# A nanobody against CIC11C00000002509 from [Candida] intermedia

Target sequence: MDAASVRVNSTTLREFAGRIVRVVGKVESFDGASELARLNAGGPVDVLVPPGSHLEEGKIYEIIGKASVSDFKINAYSMLEVSDNTNLDVANKLATYVQKVPELFYST

Starting nanobody, numbered sequentially like the target: QVQLQESGGGLVQAGGSLRLSCAASGTSDSFSWMGWYRQAPGKERELVAGIYLGGNANYADSVKSRFTISRDNAKNTVYLQMNSLKPEDTAVYYCAARDFDRPGYTYWGQGTQVTVSS

Predicted starting complex, target first:
């Protein structure tokens, strides 16, 4: 259930440890053996993906998952490749804007 | 404590079908991923199919088009429909589920035997 996911980027992720988060970022690297992807979403974000997942370097994904309280990796349960035309600057600003007025985004 | 219970295994003729089920108990929480592995005697365990909580599914090349994975999130249950079975599909099939809160932590079922006779 992801109806209450919080939009984050690299700079806001730590404040939402333990929460269901949503991040949009470009894949910088993917290591299938460790099941770890590193995305750029205003900086680095680490995502643990389930077995059998394929993430292509340079492609943009929307990831939904639970942010670890211990190491801030996102335990992904949904991922979607999004258009190469996706505006990452806008996605990062949305994540930042959510931090400035959390009562409006989370109380409604 | 979480327990995974497989069912639906058995003996079937080549070309036949089986449907495996795996139900989780001991938790009301969803899993980030559920899937099926198999292990034939003398071989390493291999991923057969997996499905995210969000619905994406992946398959091993050897079973693609013949097997279909699905999940019922309300029941914490995963299914594997196996069609056009071949003798090389003979193995113990294991259910696996990934913990939602602990990245990388996997629960395992005890396994169910599938035997495909020629």
């Amino acid at each position: 259930m992801d109806a209450a996911s919080v939009r984050v980027n690299s700079t806001t992720l730590r404040e939402f440890a333990g929460r269901i988060v949503r991040v949009v970022g470009k894949v910088e690297s993917f290591d299938g053996a460790s099941e770890l992807a590193r995305l750029n979403a205003g900086g680095p974000v680490d995502v643990l993906v389930p077995p059998g997942s394929h993430l292509e370097e340079g492609k943009i994904y929307e990831i939904i998952g639970k942010a670890s309280v211990s190491d801030f990796k996102i335990n992904a349960y949904s991922m979607l490749e999004v258009s190469d035309n996706t505006n990452l600057d806008v996605a990062n600003k949305l994540a930042t804007y959510v931090q400035k007025v959390p009562e409006l985004f989370y109380s409604t | 404590q979480v327990q995974l219970q497989e069912s639906g295994g058995g003996l079937v003729q080549a070309g036949g079908s089986l449907r495996l089920s795996c139900a989780a108990s001991g938790t009301s929480d969803s899993f980030s991923w559920m899937g099926w592995y198999r292990q034939a005697p003398g071989k390493e365990r291999e991923l057969v199919a997996g499905i995210y909580l969000g619905g994406n599914a992946n398959y091993a090349d050897s079973v693609k088009s013949r097997f279909t994975i699905s999940r019922d999130n309300a029941k914490n249950t995963v299914y594997l429909q196996m069609n056009s079975l071949k003798p090389e599909d003979t193995a113990v099939y294991y259910c696996a589920a990934r913990d939602f809160d602990r990245p990388g932590y996997t629960y395992w079922g005890q396994g169910t035997q599938v035997t495909v006779s020629s």

All structures and binding effects here are model predictions, so experiments might show something different.

## The binder's CDR1, CDR2 and CDR3 loops

Trial 1. What happens with S32W in CDR1 and R98N in CDR3?

Prediction: The modelled interaction gets much weaker. The binder's Ser32 lies against target Tyr77, while Arg98 forms a salt bridge with target Glu35 and touches Pro51. The variant has no reliable pose. Added bulk, lost charge or both could be responsible.

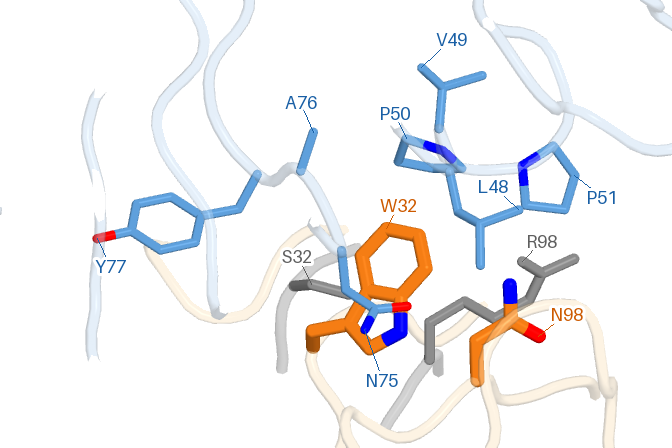
S32W and R98N near target Pro51 and Tyr77, with old side chains gray, new ones orange and target residues blue. These views use one predicted model apiece and draw its polar contacts as dashes; only those that persist from model to model count as bonds in the text.

Trial 2. How does G54T in CDR2 fare together with D99N?

Prediction: The pair makes the modelled interaction far weaker, leaving the pose uncertain. The binder's Gly54 hydrogen-bonds to target Tyr77, backbone to backbone, and Asp99 has a backbone bond to target Asn75. Threonine may distort the first pairing, but neither change is tested alone.

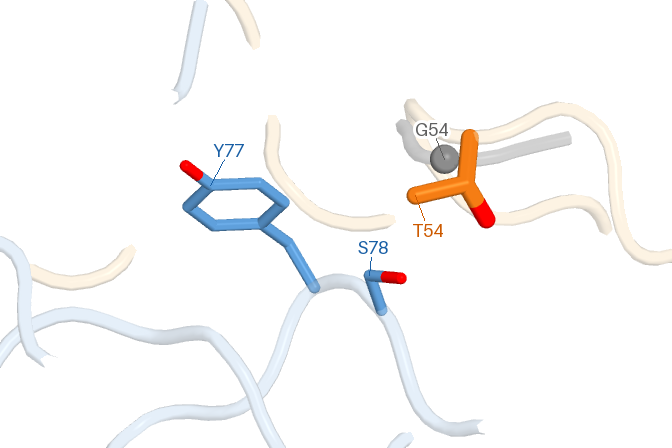
G54T laid onto the parent's pose, beside target Tyr77 and Ser78.

Trial 3. What does D101Y do in CDR3?

Prediction: The modelled interaction is much weaker. The binder's Asp101 forms a salt bridge with target Lys66, and the variant finds no settled position. A large neutral ring probably suits this site less than a small acid.

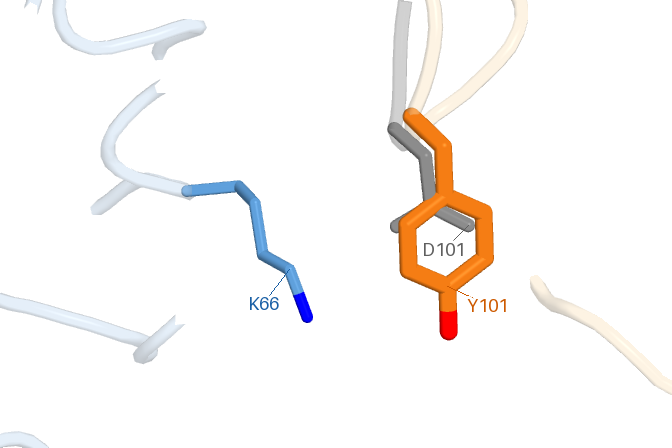
D101Y beside target Lys66.

Trial 4. What follows from combining S32N and D99G?

Prediction: The modelled interaction gets stronger, and this becomes the parent sequence, the design that subsequent changes build on. The binder's Asn32 keeps serine's contact with target Tyr77 and adds hydrogen bonds to Asn75 and the Ala76 backbone. Gly99 only grazes Asn75.

Elsewhere, the binder's Trp33 and Tyr52 gain bonds to the backbone of target Pro51 and Pro50, respectively. Its Phe100 loses contact with target Ile20 and a bond to Asn75, and Asp101 loses its salt bridge. The new bonds may outweigh these losses, though the two changes cannot be credited separately.

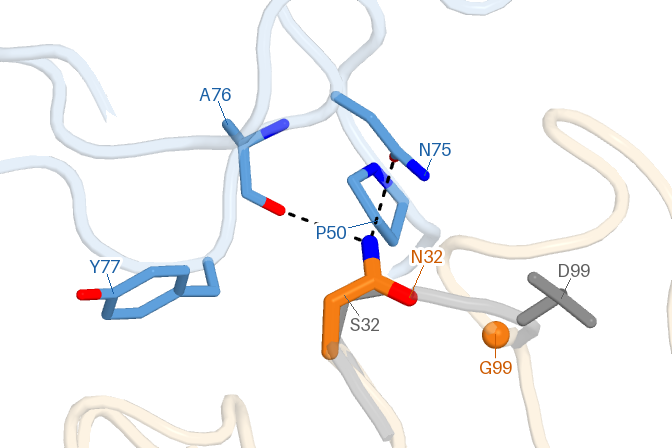
S32N and D99G with target Pro50, Asn75, Ala76 and Tyr77.

Trial 5. What is the effect of F100L in CDR3?

Prediction: A stronger modelled interaction results, so Leu100 joins the parent sequence. Like phenylalanine, it rests against target Lys66 and Tyr77. The backbone bond to target Asn75 returns, as does the salt bridge from binder Asp101 to Lys66. A smaller hydrophobic side chain may let the loop seat better.

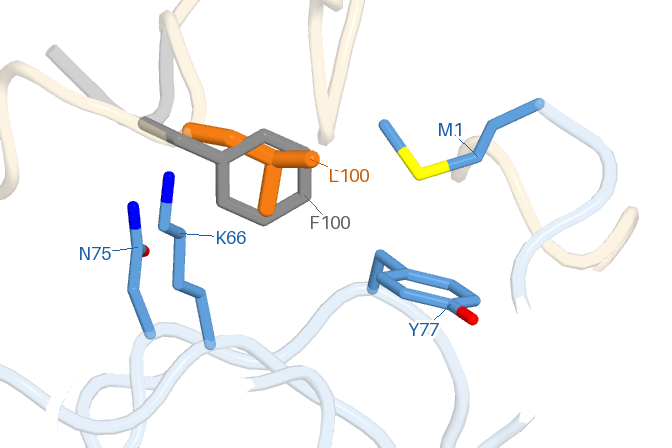
F100L among target Lys66, Asn75 and Tyr77.

## CDR2 and its CDR1 neighbours

Trial 6. How does the interface respond to N56D?

Prediction: The modelled interaction becomes far weaker, with no dependable pose. In the parent, binder Asn56 hydrogen-bonds to the backbone of target Met79. Aspartate has a similar shape, but its charged side chain cannot donate a hydrogen bond, which may be what this site needs.

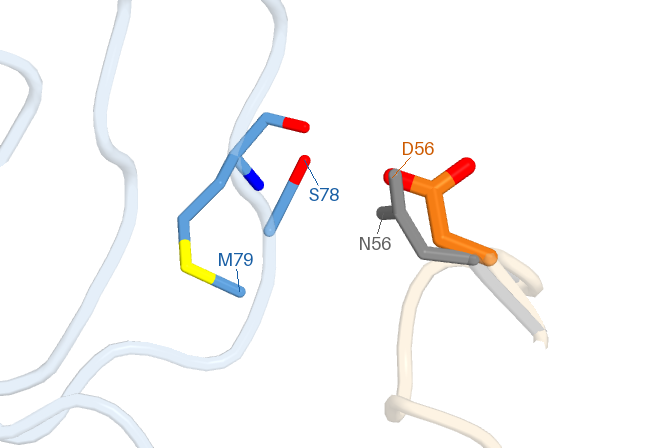
N56D overlaid on the parent's pose, near target Ser78 and Met79.

Trial 7. What comes of L53W?

Prediction: Tryptophan makes the modelled interaction much weaker. The binder's Leu53 packs against target Tyr77, whereas the variant cannot be placed reliably. The double ring may be too large for the space.

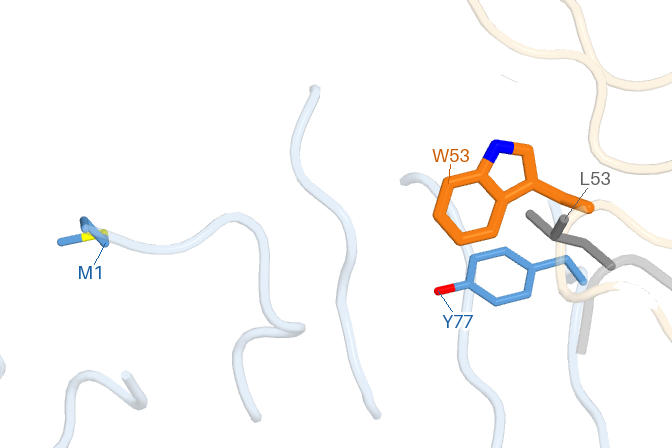
L53W with target Met1 and Tyr77.

Trial 8. And L53I, at the same position?

Prediction: Here too the modelled interaction is far weaker and the pose uncertain. Isoleucine matches leucine in size and hydrophobicity but branches closer to the backbone. The fit against target Tyr77 therefore seems to depend on shape as well as bulk.

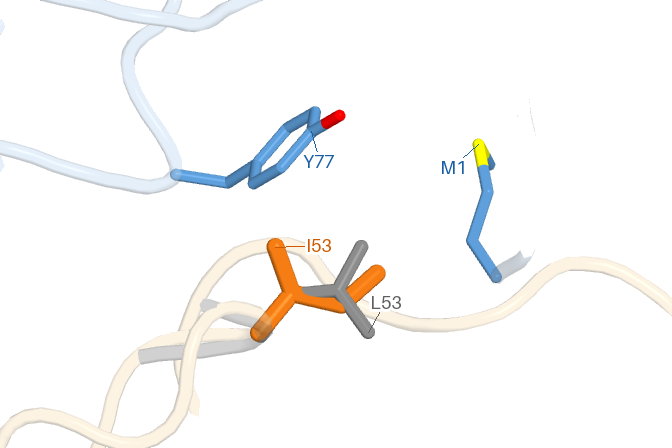
L53I placed on the parent's pose, near target Met1 and Tyr77.

Trial 9. Where does N58G lead?

Prediction: It leads to a much weaker modelled interaction, without a clear pose. The binder's Asn58 touches target Gly52 and hydrogen-bonds to its backbone and to Ser53. Glycine offers this loop no side chain and may also loosen the binder's own backbone.

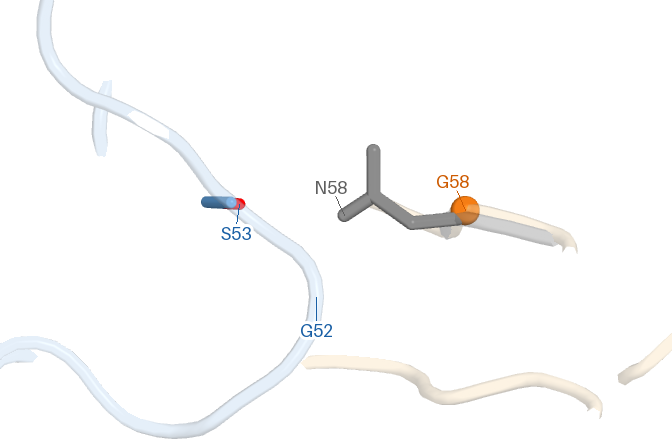
N58G laid onto the parent's pose, beside target Gly52 and Ser53.

Trial 10. What happens when W33F accompanies L53S?

Prediction: The modelled interaction gets far weaker, and no trustworthy pose emerges. The binder's Trp33 covers target Pro50 and Pro51 and bonds to the Pro51 backbone. Phenylalanine lacks tryptophan's ring NH donor, while serine at binder position 53 offers target Tyr77 little hydrophobic surface. Either loss could matter.

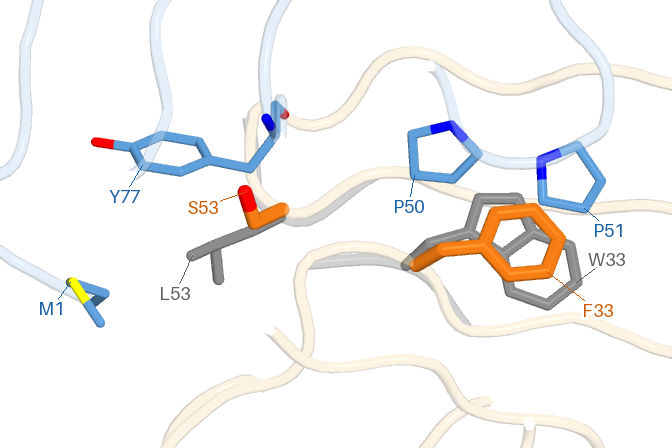
W33F and L53S overlaid on the parent's pose, with target Pro50, Pro51 and Tyr77.

Trial 11. How does N32Y fare in CDR1?

Prediction: With tyrosine, the modelled interaction is much weaker and the pose unresolved. The binder's Asn32 bonds to target Asn75 and Ala76 while touching Tyr77. Together with the tryptophan variant in trial 1, this suggests a site with little room for an aromatic ring.

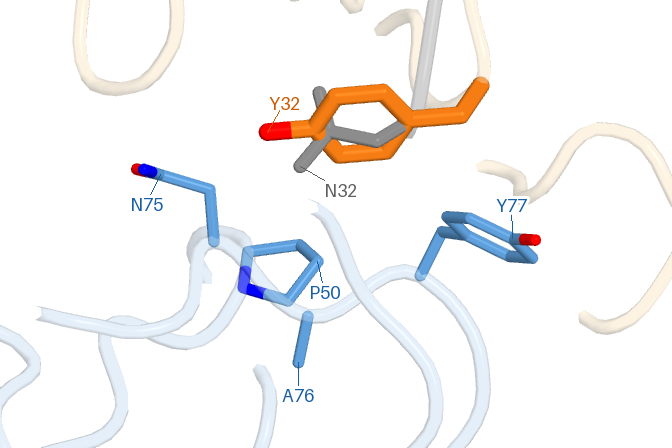
N32Y near target Asn75, Ala76 and Tyr77.

Trial 12. What do S30R and L53E do together?

Prediction: They leave the modelled interaction far weaker, with no reliable placement. The binder's Ser30 has no consistent target contact, while Leu53 lies on target Tyr77. Putting a charge against that ring is the likelier cause, although an effect of arginine cannot be excluded.

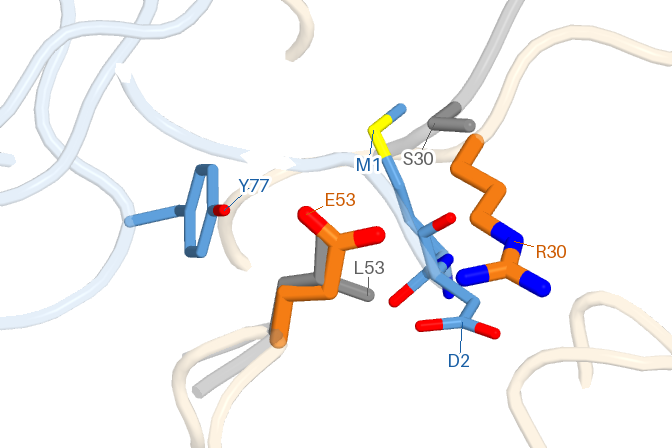
S30R and L53E placed on the parent's pose, with target Met1, Asp2 and Tyr77.

## CDR2 and CDR3 along the target's strands and Pro50 loop

Trial 13. What results from Y52R with G99A?

Prediction: The modelled interaction gets much weaker. The binder's Tyr52 touches target Pro50, Ser53 and Met79, and hydrogen-bonds to Ser53 and the backbone of Pro50 and Pro51. Arg52 keeps only the Pro50 packing. Binder Leu53 and Gly54 also lose hold of target Tyr77, and Asn58 loses its bond to Ser53.

Binder Ala99 retains the backbone bond that Gly99 makes to target Asn75 in this parent. The losses cluster in CDR2, pointing to arginine without proving it responsible.

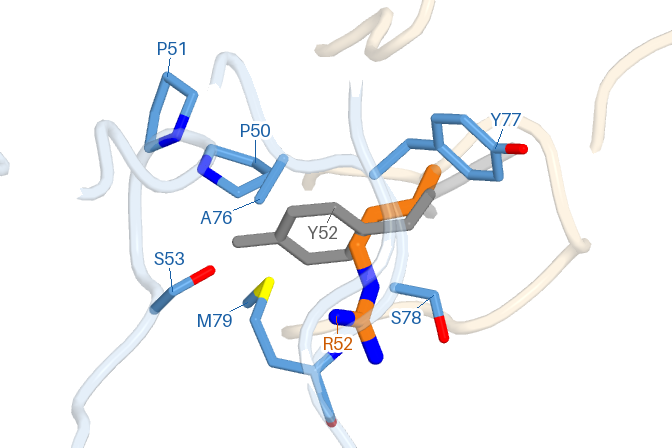
Y52R among target Pro50, Pro51, Ser53, Tyr77 and Met79.

Trial 14. What does L100E bring to CDR3?

Prediction: It brings a far weaker modelled interaction and an uncertain pose. The binder's Leu100 rests on target Lys66 and Tyr77. Glutamate could in principle pair with the lysine, but this position appears to need hydrophobic packing, and binder Asp101 already supplies a negative charge.

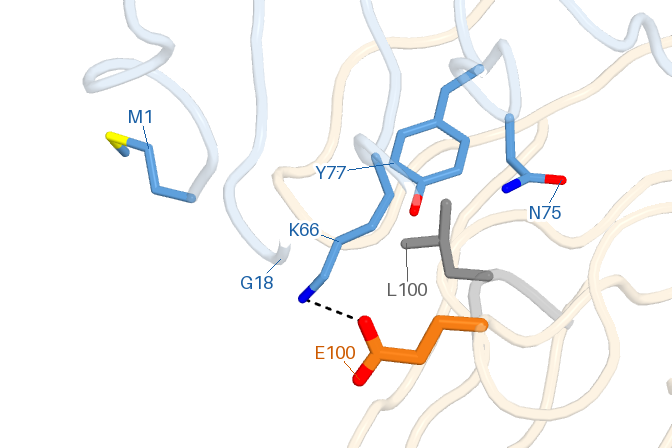
L100E near target Lys66, Asn75 and Tyr77.

Trial 15. How does Y52M fare in CDR2?

Prediction: The modelled interaction gets stronger, and Met52 enters the parent sequence. Methionine gives up tyrosine's hydrogen bonds, keeps the packing with target Pro50 and Met79, and adds Ala76, Tyr77 and Ser78. Its flexible, uncharged chain probably follows this strand more closely than a rigid ring or charged arginine can.

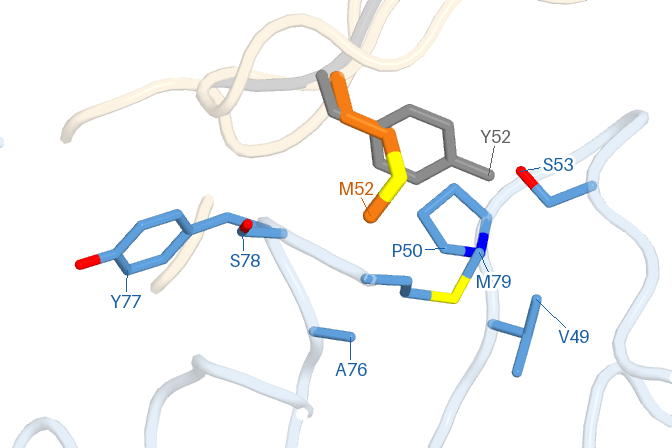
Y52M with target Pro50 and the strand from Ala76 to Met79.

Trial 16. What is the effect of N58S?

Prediction: The modelled interaction is essentially unchanged, and the parent sequence keeps Asn58. Binder Ser58 still touches target Gly52 but lacks asparagine's hydrogen bond to Ser53. That bond seems dispensable, while the glycine trial suggests that having a side chain here matters.

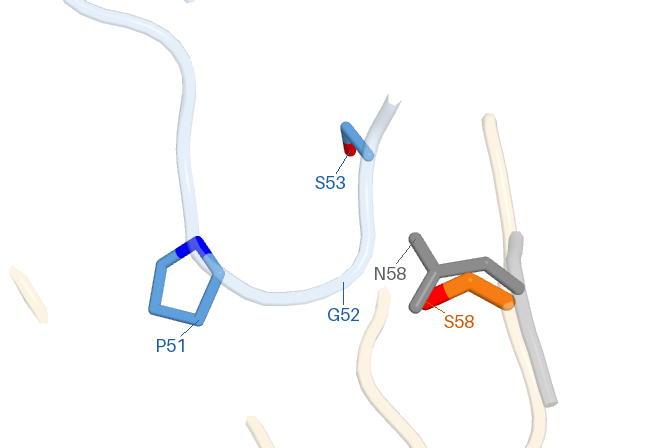
N58S beside target Pro51, Gly52 and Ser53.

## What the target wants from a binder

The best design carries S32N, Y52M, D99G and F100L. Its modelled interaction is much stronger than that of the starting nanobody, and its interface is predicted with confidence.

Final sequence: QVQLQESGGGLVQAGGSLRLSCAASGTSDSFNWMGWYRQAPGKERELVAGIMLGGNANYADSVKSRFTISRDNAKNTVYLQMNSLKPEDTAVYYCAARGLDRPGYTYWGQGTQVTVSS

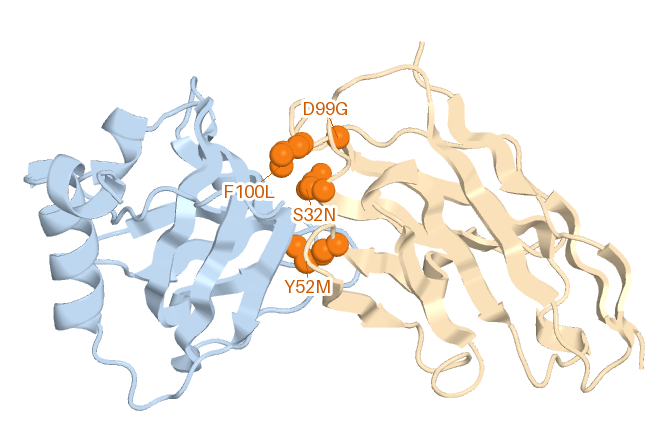
The whole final complex, with the target pale blue, the binder pale orange and side chains that differ from the start as orange spheres.

The predictions favor a close fit around the target's strand from Asn75 to Met79, centred on Tyr77. On the binder, this means flexible, hydrophobic Met52 and leucines at 53 and 100. Gly54 pairs with the strand's backbone, compact amides at 32 and 56 hydrogen-bond to it, and the backbone of Gly99 and Leu100 bonds to target Asn75.

At the target's loop from Pro50 to Ser53, the favored design keeps binder Trp33 over the prolines, framework Leu47 against Pro51, and a small polar residue at 58. Binder Arg98 and Asp101 supply opposite charges for target Glu35 and Lys66. Trp33, Gly54, Gly99 and Arg98 are probed only in paired changes and Leu47 not at all, so their individual importance is less certain.

The predictions argue against aromatic bulk at binder positions 32, 53 and 101, acids at 56 and 100, glycine at 58 and, more tentatively, charge at 52 or 53. Even isoleucine for Leu53 is disfavored, which suggests that this surface selects for side-chain shape as well as chemistry.